Scientist: The target is the toxin MazF from Lachnospiraceae: MTFHRGDIVKVDFNPTKGHEQKNYRPAVVMNDIPLPGNINLCVPITTKNKTYPLEIELDSRTITQGVMLPFQIRAIDLNSRNAKVIEVLPDDLLEICADYIKRATEKIS

The starting design is an 85-residue minibinder: GIDFENFDFEEFFANASEGEAEKVLLEAYKYILKKIKELAESEDFNAFFEPLDKIMQILYLYAKQKRGGDPDFVFDLLDRLRRAV

A model of the two together, with the target as the first chain:
């Protein structure tokens, strides 16, 4: 399955447990072209938001609820974790998330 | 020194002077750079992202005490630390 920038996916973060261990959580795909090893960059979405840096609230345009956590971005093989696309994040929220990551990873004068 | 793996930054920044806080921020940043070097031989793309997450959390805890967690202040702190090292 192919995943694109802006896809909200549900992905299994504990694939080494038995199939009855439910840990599917939503995440936003940040890249269009997979990295080597068929890897996507994913920002998790959570409903548990306790003093986390630069969280971005989702709004009524998505069925998925919660906040994006840009600095928990991770490189994930989504196919090996049985990921499924559930909707697409609005572009303005996606661009805020991308901007935070860019600003945290740039060389600054 | 400080055991940064078990340090309560939130409690510390609540009670620290600006000078004390800035010294600890610099030492925490140096520690995290050391962790990045230790992980640099990893083939895991996540070797960079986990230390980045940690430093951003520490900066945010300080920024929350000073400026309500203002994003621009957080990034200004990061820039100052990068220049200080």

How does it sit?

Colleague: Every structure and binding effect here is inferred by computation, not observed. On the binder's third helix, Asn46 hydrogen-bonds to the backbone of target Ala75, Phe49 lies against target Leu41, Ile73 and Arg74, and Tyr60 covers the target's Thr51–Pro53 loop. On its fourth helix, Phe75 rests among target Leu54, Phe71, Tyr100, Arg103 and Ala104, while Asp72 forms a salt bridge with that arginine.

Scientist: What does F75P/D79M do?

Colleague: It is computed to be very unfavorable, with no reliable pose. Binder Asp79 has no steady contact to lose, so the likelier cause is proline, which removes the binder's Phe75 ring and tends to break helices.

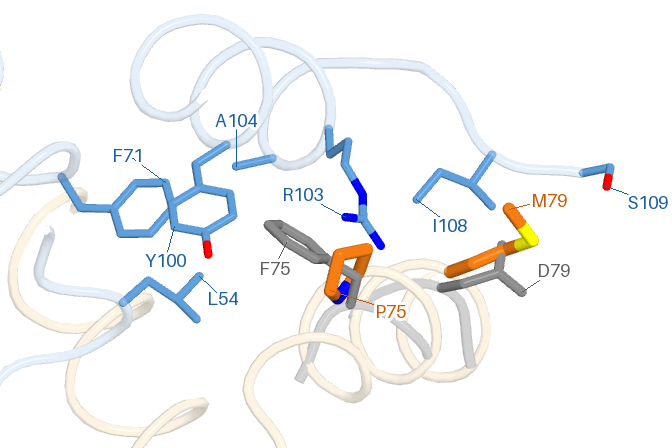
F75P/D79M overlaid on the earlier pose near target Phe71, Tyr100 and Arg103, with old side chains gray, new ones orange and target residues blue. In every panel, a dashed line is a polar contact in that particular model; the text goes by what most predictions agree on, which may be fewer bonds.

Scientist: And L52T/Q57L?

Colleague: A much weaker binder is expected, and its placement is uncertain. In the incumbent, Leu52 touches target Ala104, and Gln57 meets target Tyr52 and Pro53. Threonine may be too small and polar to replace leucine, but this variant cannot separate the mutations.

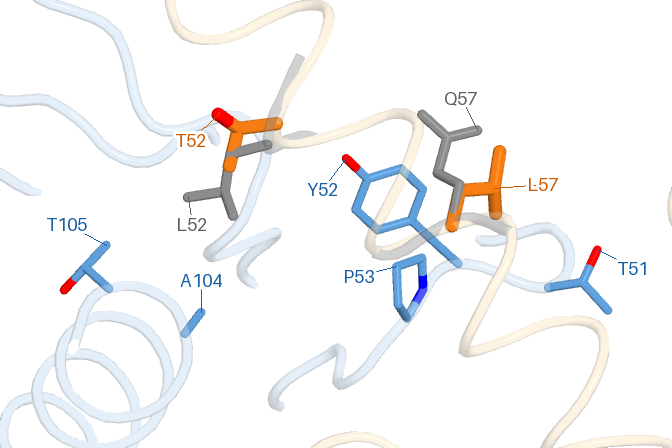
L52T/Q57L overlaid on the earlier pose, with target Tyr52, Pro53 and Ala104.

Scientist: What about F48N/F49I?

Colleague: That pair is computed to be unfavorable. It removes the binder's rings from target Thr105 and from the target patch around Leu41 and Ile73. Smaller side chains probably cover these surfaces poorly, though no dependable pose confirms it.

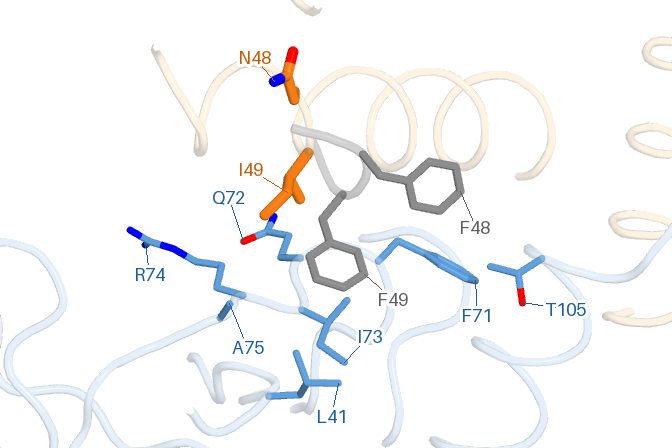
F48N/F49I beside target Leu41, Ile73, Arg74 and Thr105.

Scientist: How does R82K fare?

Colleague: It is expected to be a stronger binder and becomes the incumbent. Binder Arg82 hydrogen-bonds to the target backbone at Ala104 and Glu106; lysine bonds at Arg103 and Glu106 and also leans on target Ile108. Binder Leu52 and Arg83 gain contacts with target Phe71 and Ile108 respectively, while binder Asp53 loses its salt bridge to target Arg74. The slimmer cation may fit this helix end better.

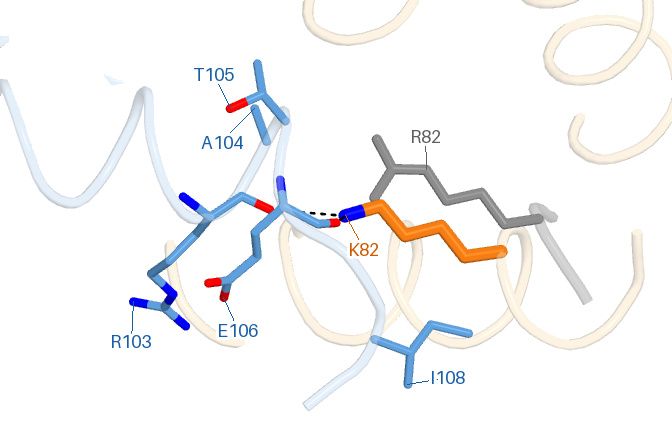
R82K with target Arg103, Ala104, Glu106 and Ile108.

Scientist: What follows from L52N/R83A?

Colleague: The computed effect is strongly unfavorable, and no clear pose emerges. Both side chains that just gained contacts are replaced, so lost packing against target Phe71 and Ile108 is a plausible cause.

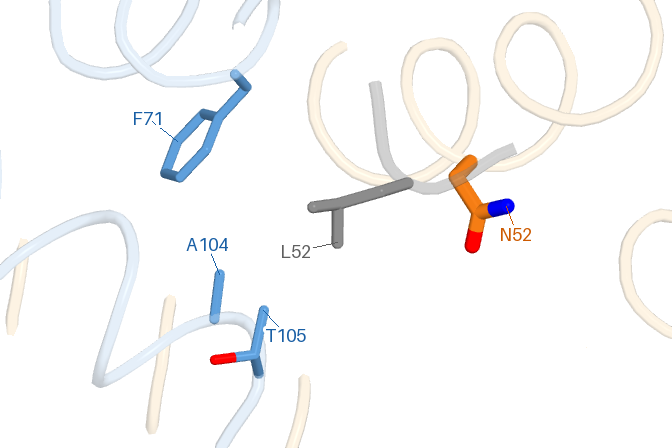
L52N near target Phe71, Ala104 and Thr105.

Scientist: And Y60L/D72T/R83I?

Colleague: This variant is expected to bind far more weakly and cannot be placed reliably. It gives up the ring on the target's Thr51–Pro53 loop, the charge paired with target Arg103 and the arginine against target Ile108. Any of these could matter.

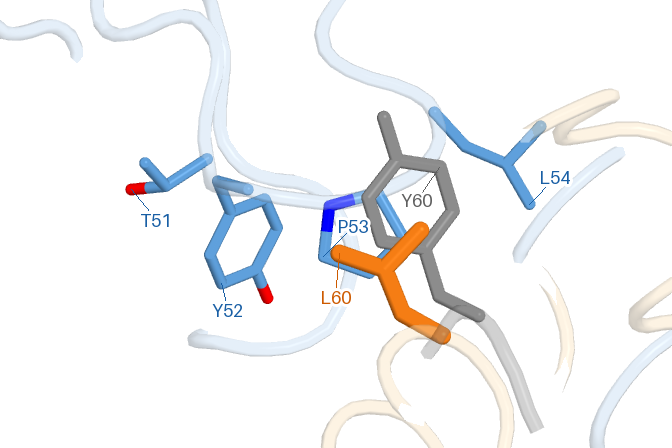
Y60L beside target Thr51, Tyr52, Pro53 and Leu54.

Scientist: What happens with F48Y/Q57L/D79N?

Colleague: It is computed to be favorable, and all three mutations carry forward. Binder Gln57 hydrogen-bonds to target Tyr52 in the incumbent; leucine trades that for nonpolar contact with target Thr51 and stays on Pro53. Binder Tyr48 and Asn79 make no steady contact, whereas their predecessors touch target Thr105 and graze Ile108. Binder Val74 also reaches target Leu54. No mutation earns sole credit, but leucine's acceptance here hints that L52T was the earlier problem.

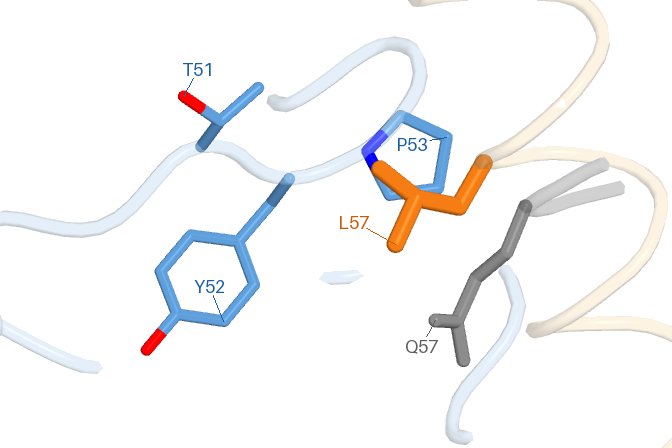
Q57L with target Thr51, Tyr52 and Pro53.

Scientist: How about L78I/R83H?

Colleague: A much weaker binder is expected. Binder Leu78 sits against target Ala104, which isoleucine only brushes, while histidine keeps the contact with target Ile108. The binder gains contacts at target Thr105 and Ile108 but loses some at Pro53, Leu54 and Tyr100, so isoleucine's branching may shift how the helices sit.

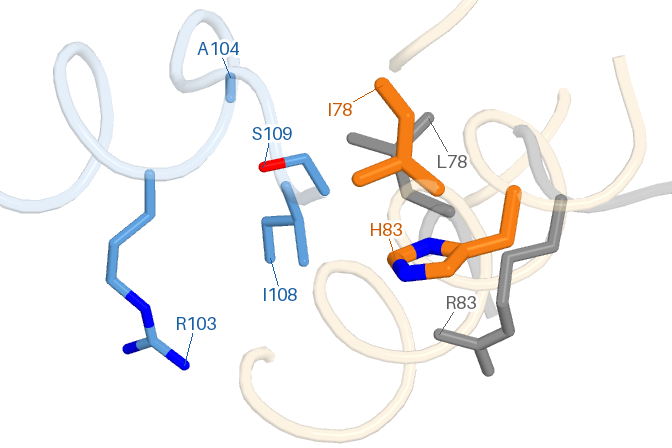
L78I/R83H near target Ala104 and Ile108.

Scientist: And K82F?

Colleague: It is computed to be highly unfavorable. Phenylalanine still touches target Ile108, but cannot donate lysine's hydrogen bond to the backbone of target Glu106. Binder Asn46 and Arg83 also lose packing. This position seems to need a hydrogen-bond donor.

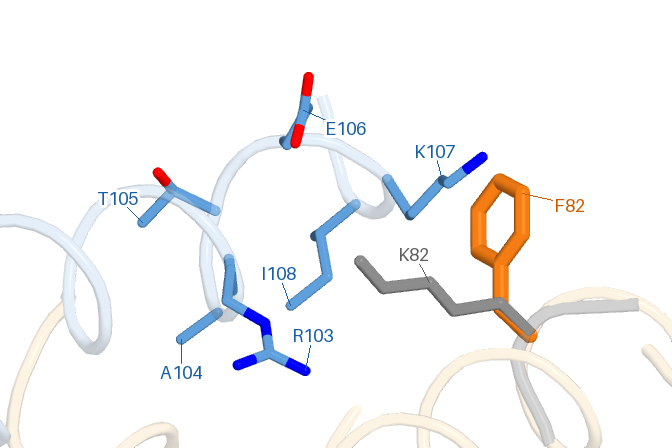
K82F beside target Glu106 and Ile108.

Scientist: What does F45L/D53Y give?

Colleague: The variant is expected to be a stronger binder and takes over as incumbent. Binder Leu45 keeps phenylalanine's contact with target Ala75. Binder Asp53 by now touches only target Phe71, whereas tyrosine spans target Pro53, Phe71 and Gln72. A ring plausibly suits that largely nonpolar surface, though neither mutation is tested alone.

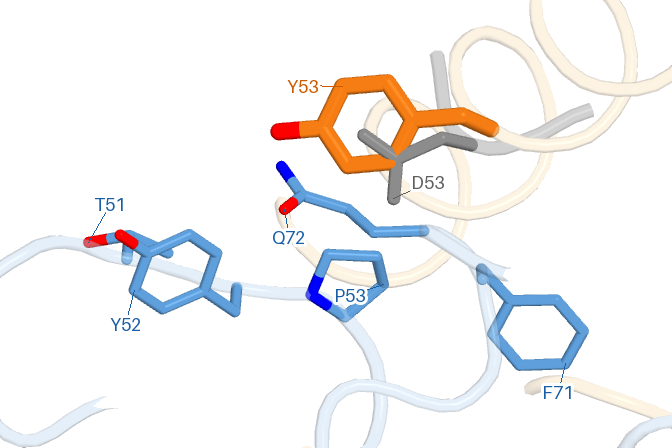
D53Y with target Pro53, Phe71 and Gln72.

Scientist: And E5D/E43G/E50D?

Colleague: The computed effect is about neutral, so the incumbent stays. None of the original residues contacts the target steadily. Binder Asp50 adds a salt bridge to target Arg74, without evident benefit.

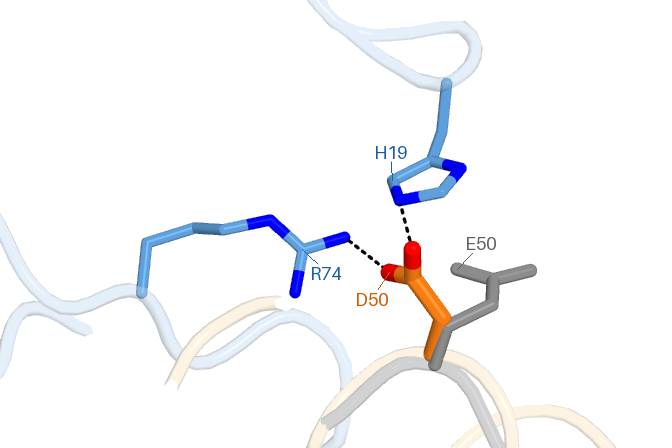
E50D near target His19 and Arg74.

Scientist: What about G68N?

Colleague: Predicted binding is essentially unchanged, and the mutation is not kept. Neither glycine nor asparagine in this binder loop makes a lasting target contact.

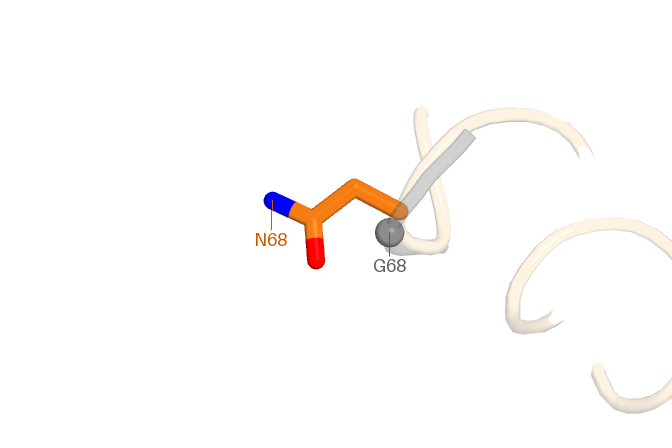
G68N, with no target residue close enough to draw.

Scientist: How does N46A/L52Q do?

Colleague: It is computed to be very unfavorable, leaving the pose unresolved. Alanine lacks the amide with which binder Asn46 presumably bonds to target Ala75, and glutamine puts a polar group where leucine meets target Phe71. Every polar replacement of binder Leu52 accompanies a large predicted loss, though always alongside another mutation.

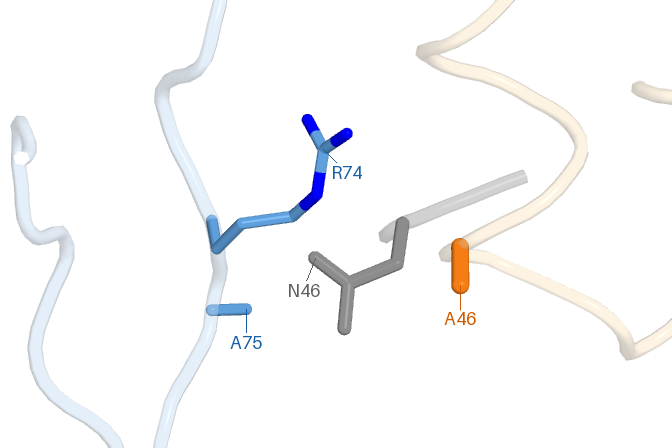
N46A overlaid on the earlier pose, with target Arg74 and Ala75.

Scientist: And K64N/D72Y/F75W?

Colleague: Far weaker binding is expected. Tryptophan keeps the contacts of binder Phe75 and adds target Phe71, but D72Y removes the salt bridge to target Arg103, and K64N ends a glancing contact with target Thr51. Other binder residues lose packing at target Pro53, Leu54 and Tyr100. The missing charge, the larger ring or both may be responsible.

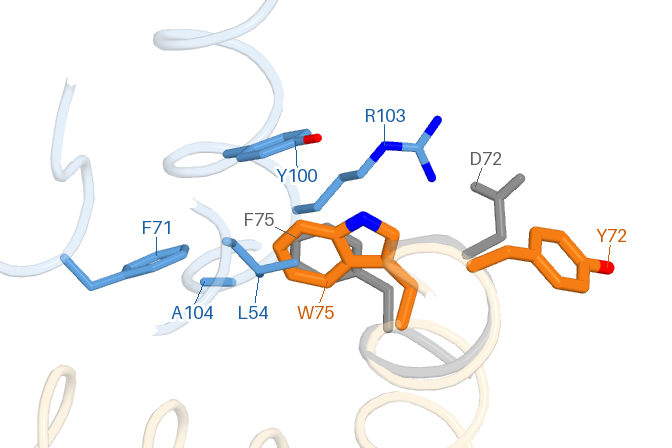
D72Y/F75W among target Leu54, Phe71, Tyr100 and Arg103.

Scientist: What comes of N46L/L57V/L78H?

Colleague: Together they are computed to be strongly unfavorable, with no trustworthy pose. The binder loses its amide beside target Ala75, shortens the side chain on target Pro53 and brings a polar ring to target Ala104. Each could plausibly spoil the fit.

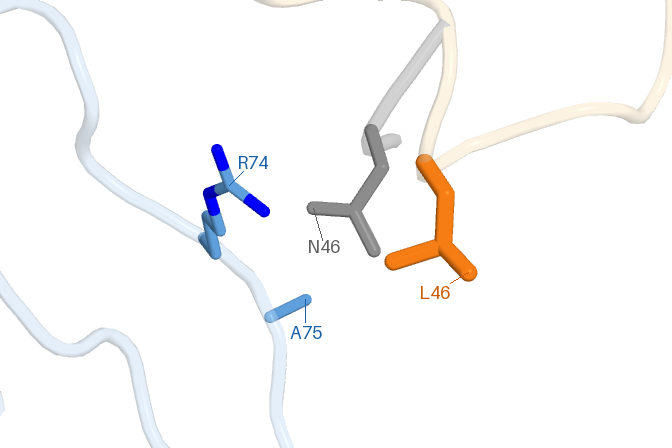
N46L beside target Arg74 and Ala75.

Scientist: And F49R/E50W/V74W?

Colleague: This is expected to be a much weaker binder, of uncertain placement. Arginine puts a positive charge where binder Phe49 meets target Leu41, Ile73 and Arg74, probably a poor match. Tryptophan may also crowd target Leu54 where binder Val74 fits, while binder Glu50 has no steady contact to lose.

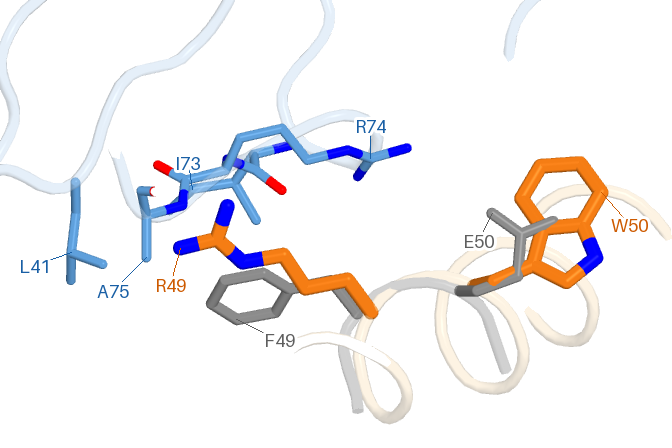
F49R/E50W overlaid on the earlier pose, with target Leu41, Ile73 and Arg74.

Scientist: Which design is best overall?

Colleague: The one carrying F45L/F48Y/D53Y/Q57L/D79N/R82K, which has a confidently modelled interface and is expected to bind far more strongly than the start: GIDFENFDFEEFFANASEGEAEKVLLEAYKYILKKIKELAESEDLNAYFEPLYKIMLILYLYAKQKRGGDPDFVFDLLNRLKRAV

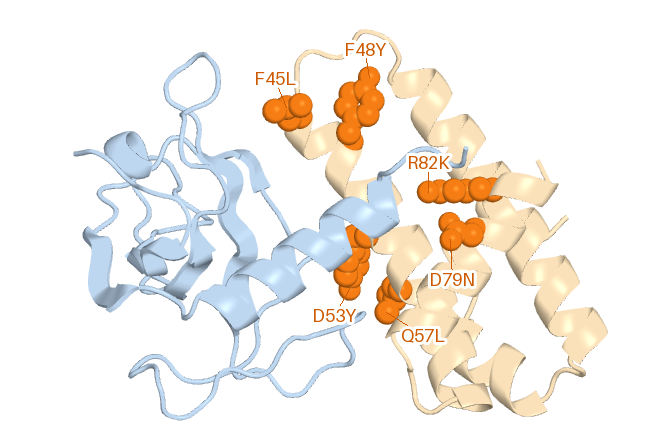
The final complex, with the target pale blue, the binder pale orange and side chains that differ from the start as orange spheres.

Scientist: So what does this target want from a binder?

Colleague: The predictions favor a broad nonpolar face with a few polar anchors. On the binder, that means aromatic Phe49 against target Leu41 and Ile73, Tyr53 and Tyr60 around target Pro53, and Phe75 between target Leu54 and the Tyr100–Ala104 helix. Binder leucines at 52, 57 and 78 meet target Phe71, Pro53 and Ala104 respectively. The binder's anchors are Asn46 to the backbone of target Ala75, Asp72 to target Arg103 and Lys82 to the backbone of target Glu106.

They disfavor proline in the fourth helix, polar or charged replacements in the nonpolar face, and trading anchors for hydrophobic bulk. Only the preference for lysine at binder position 82 rests on single mutations; the rest is inferred from contacts and combined changes.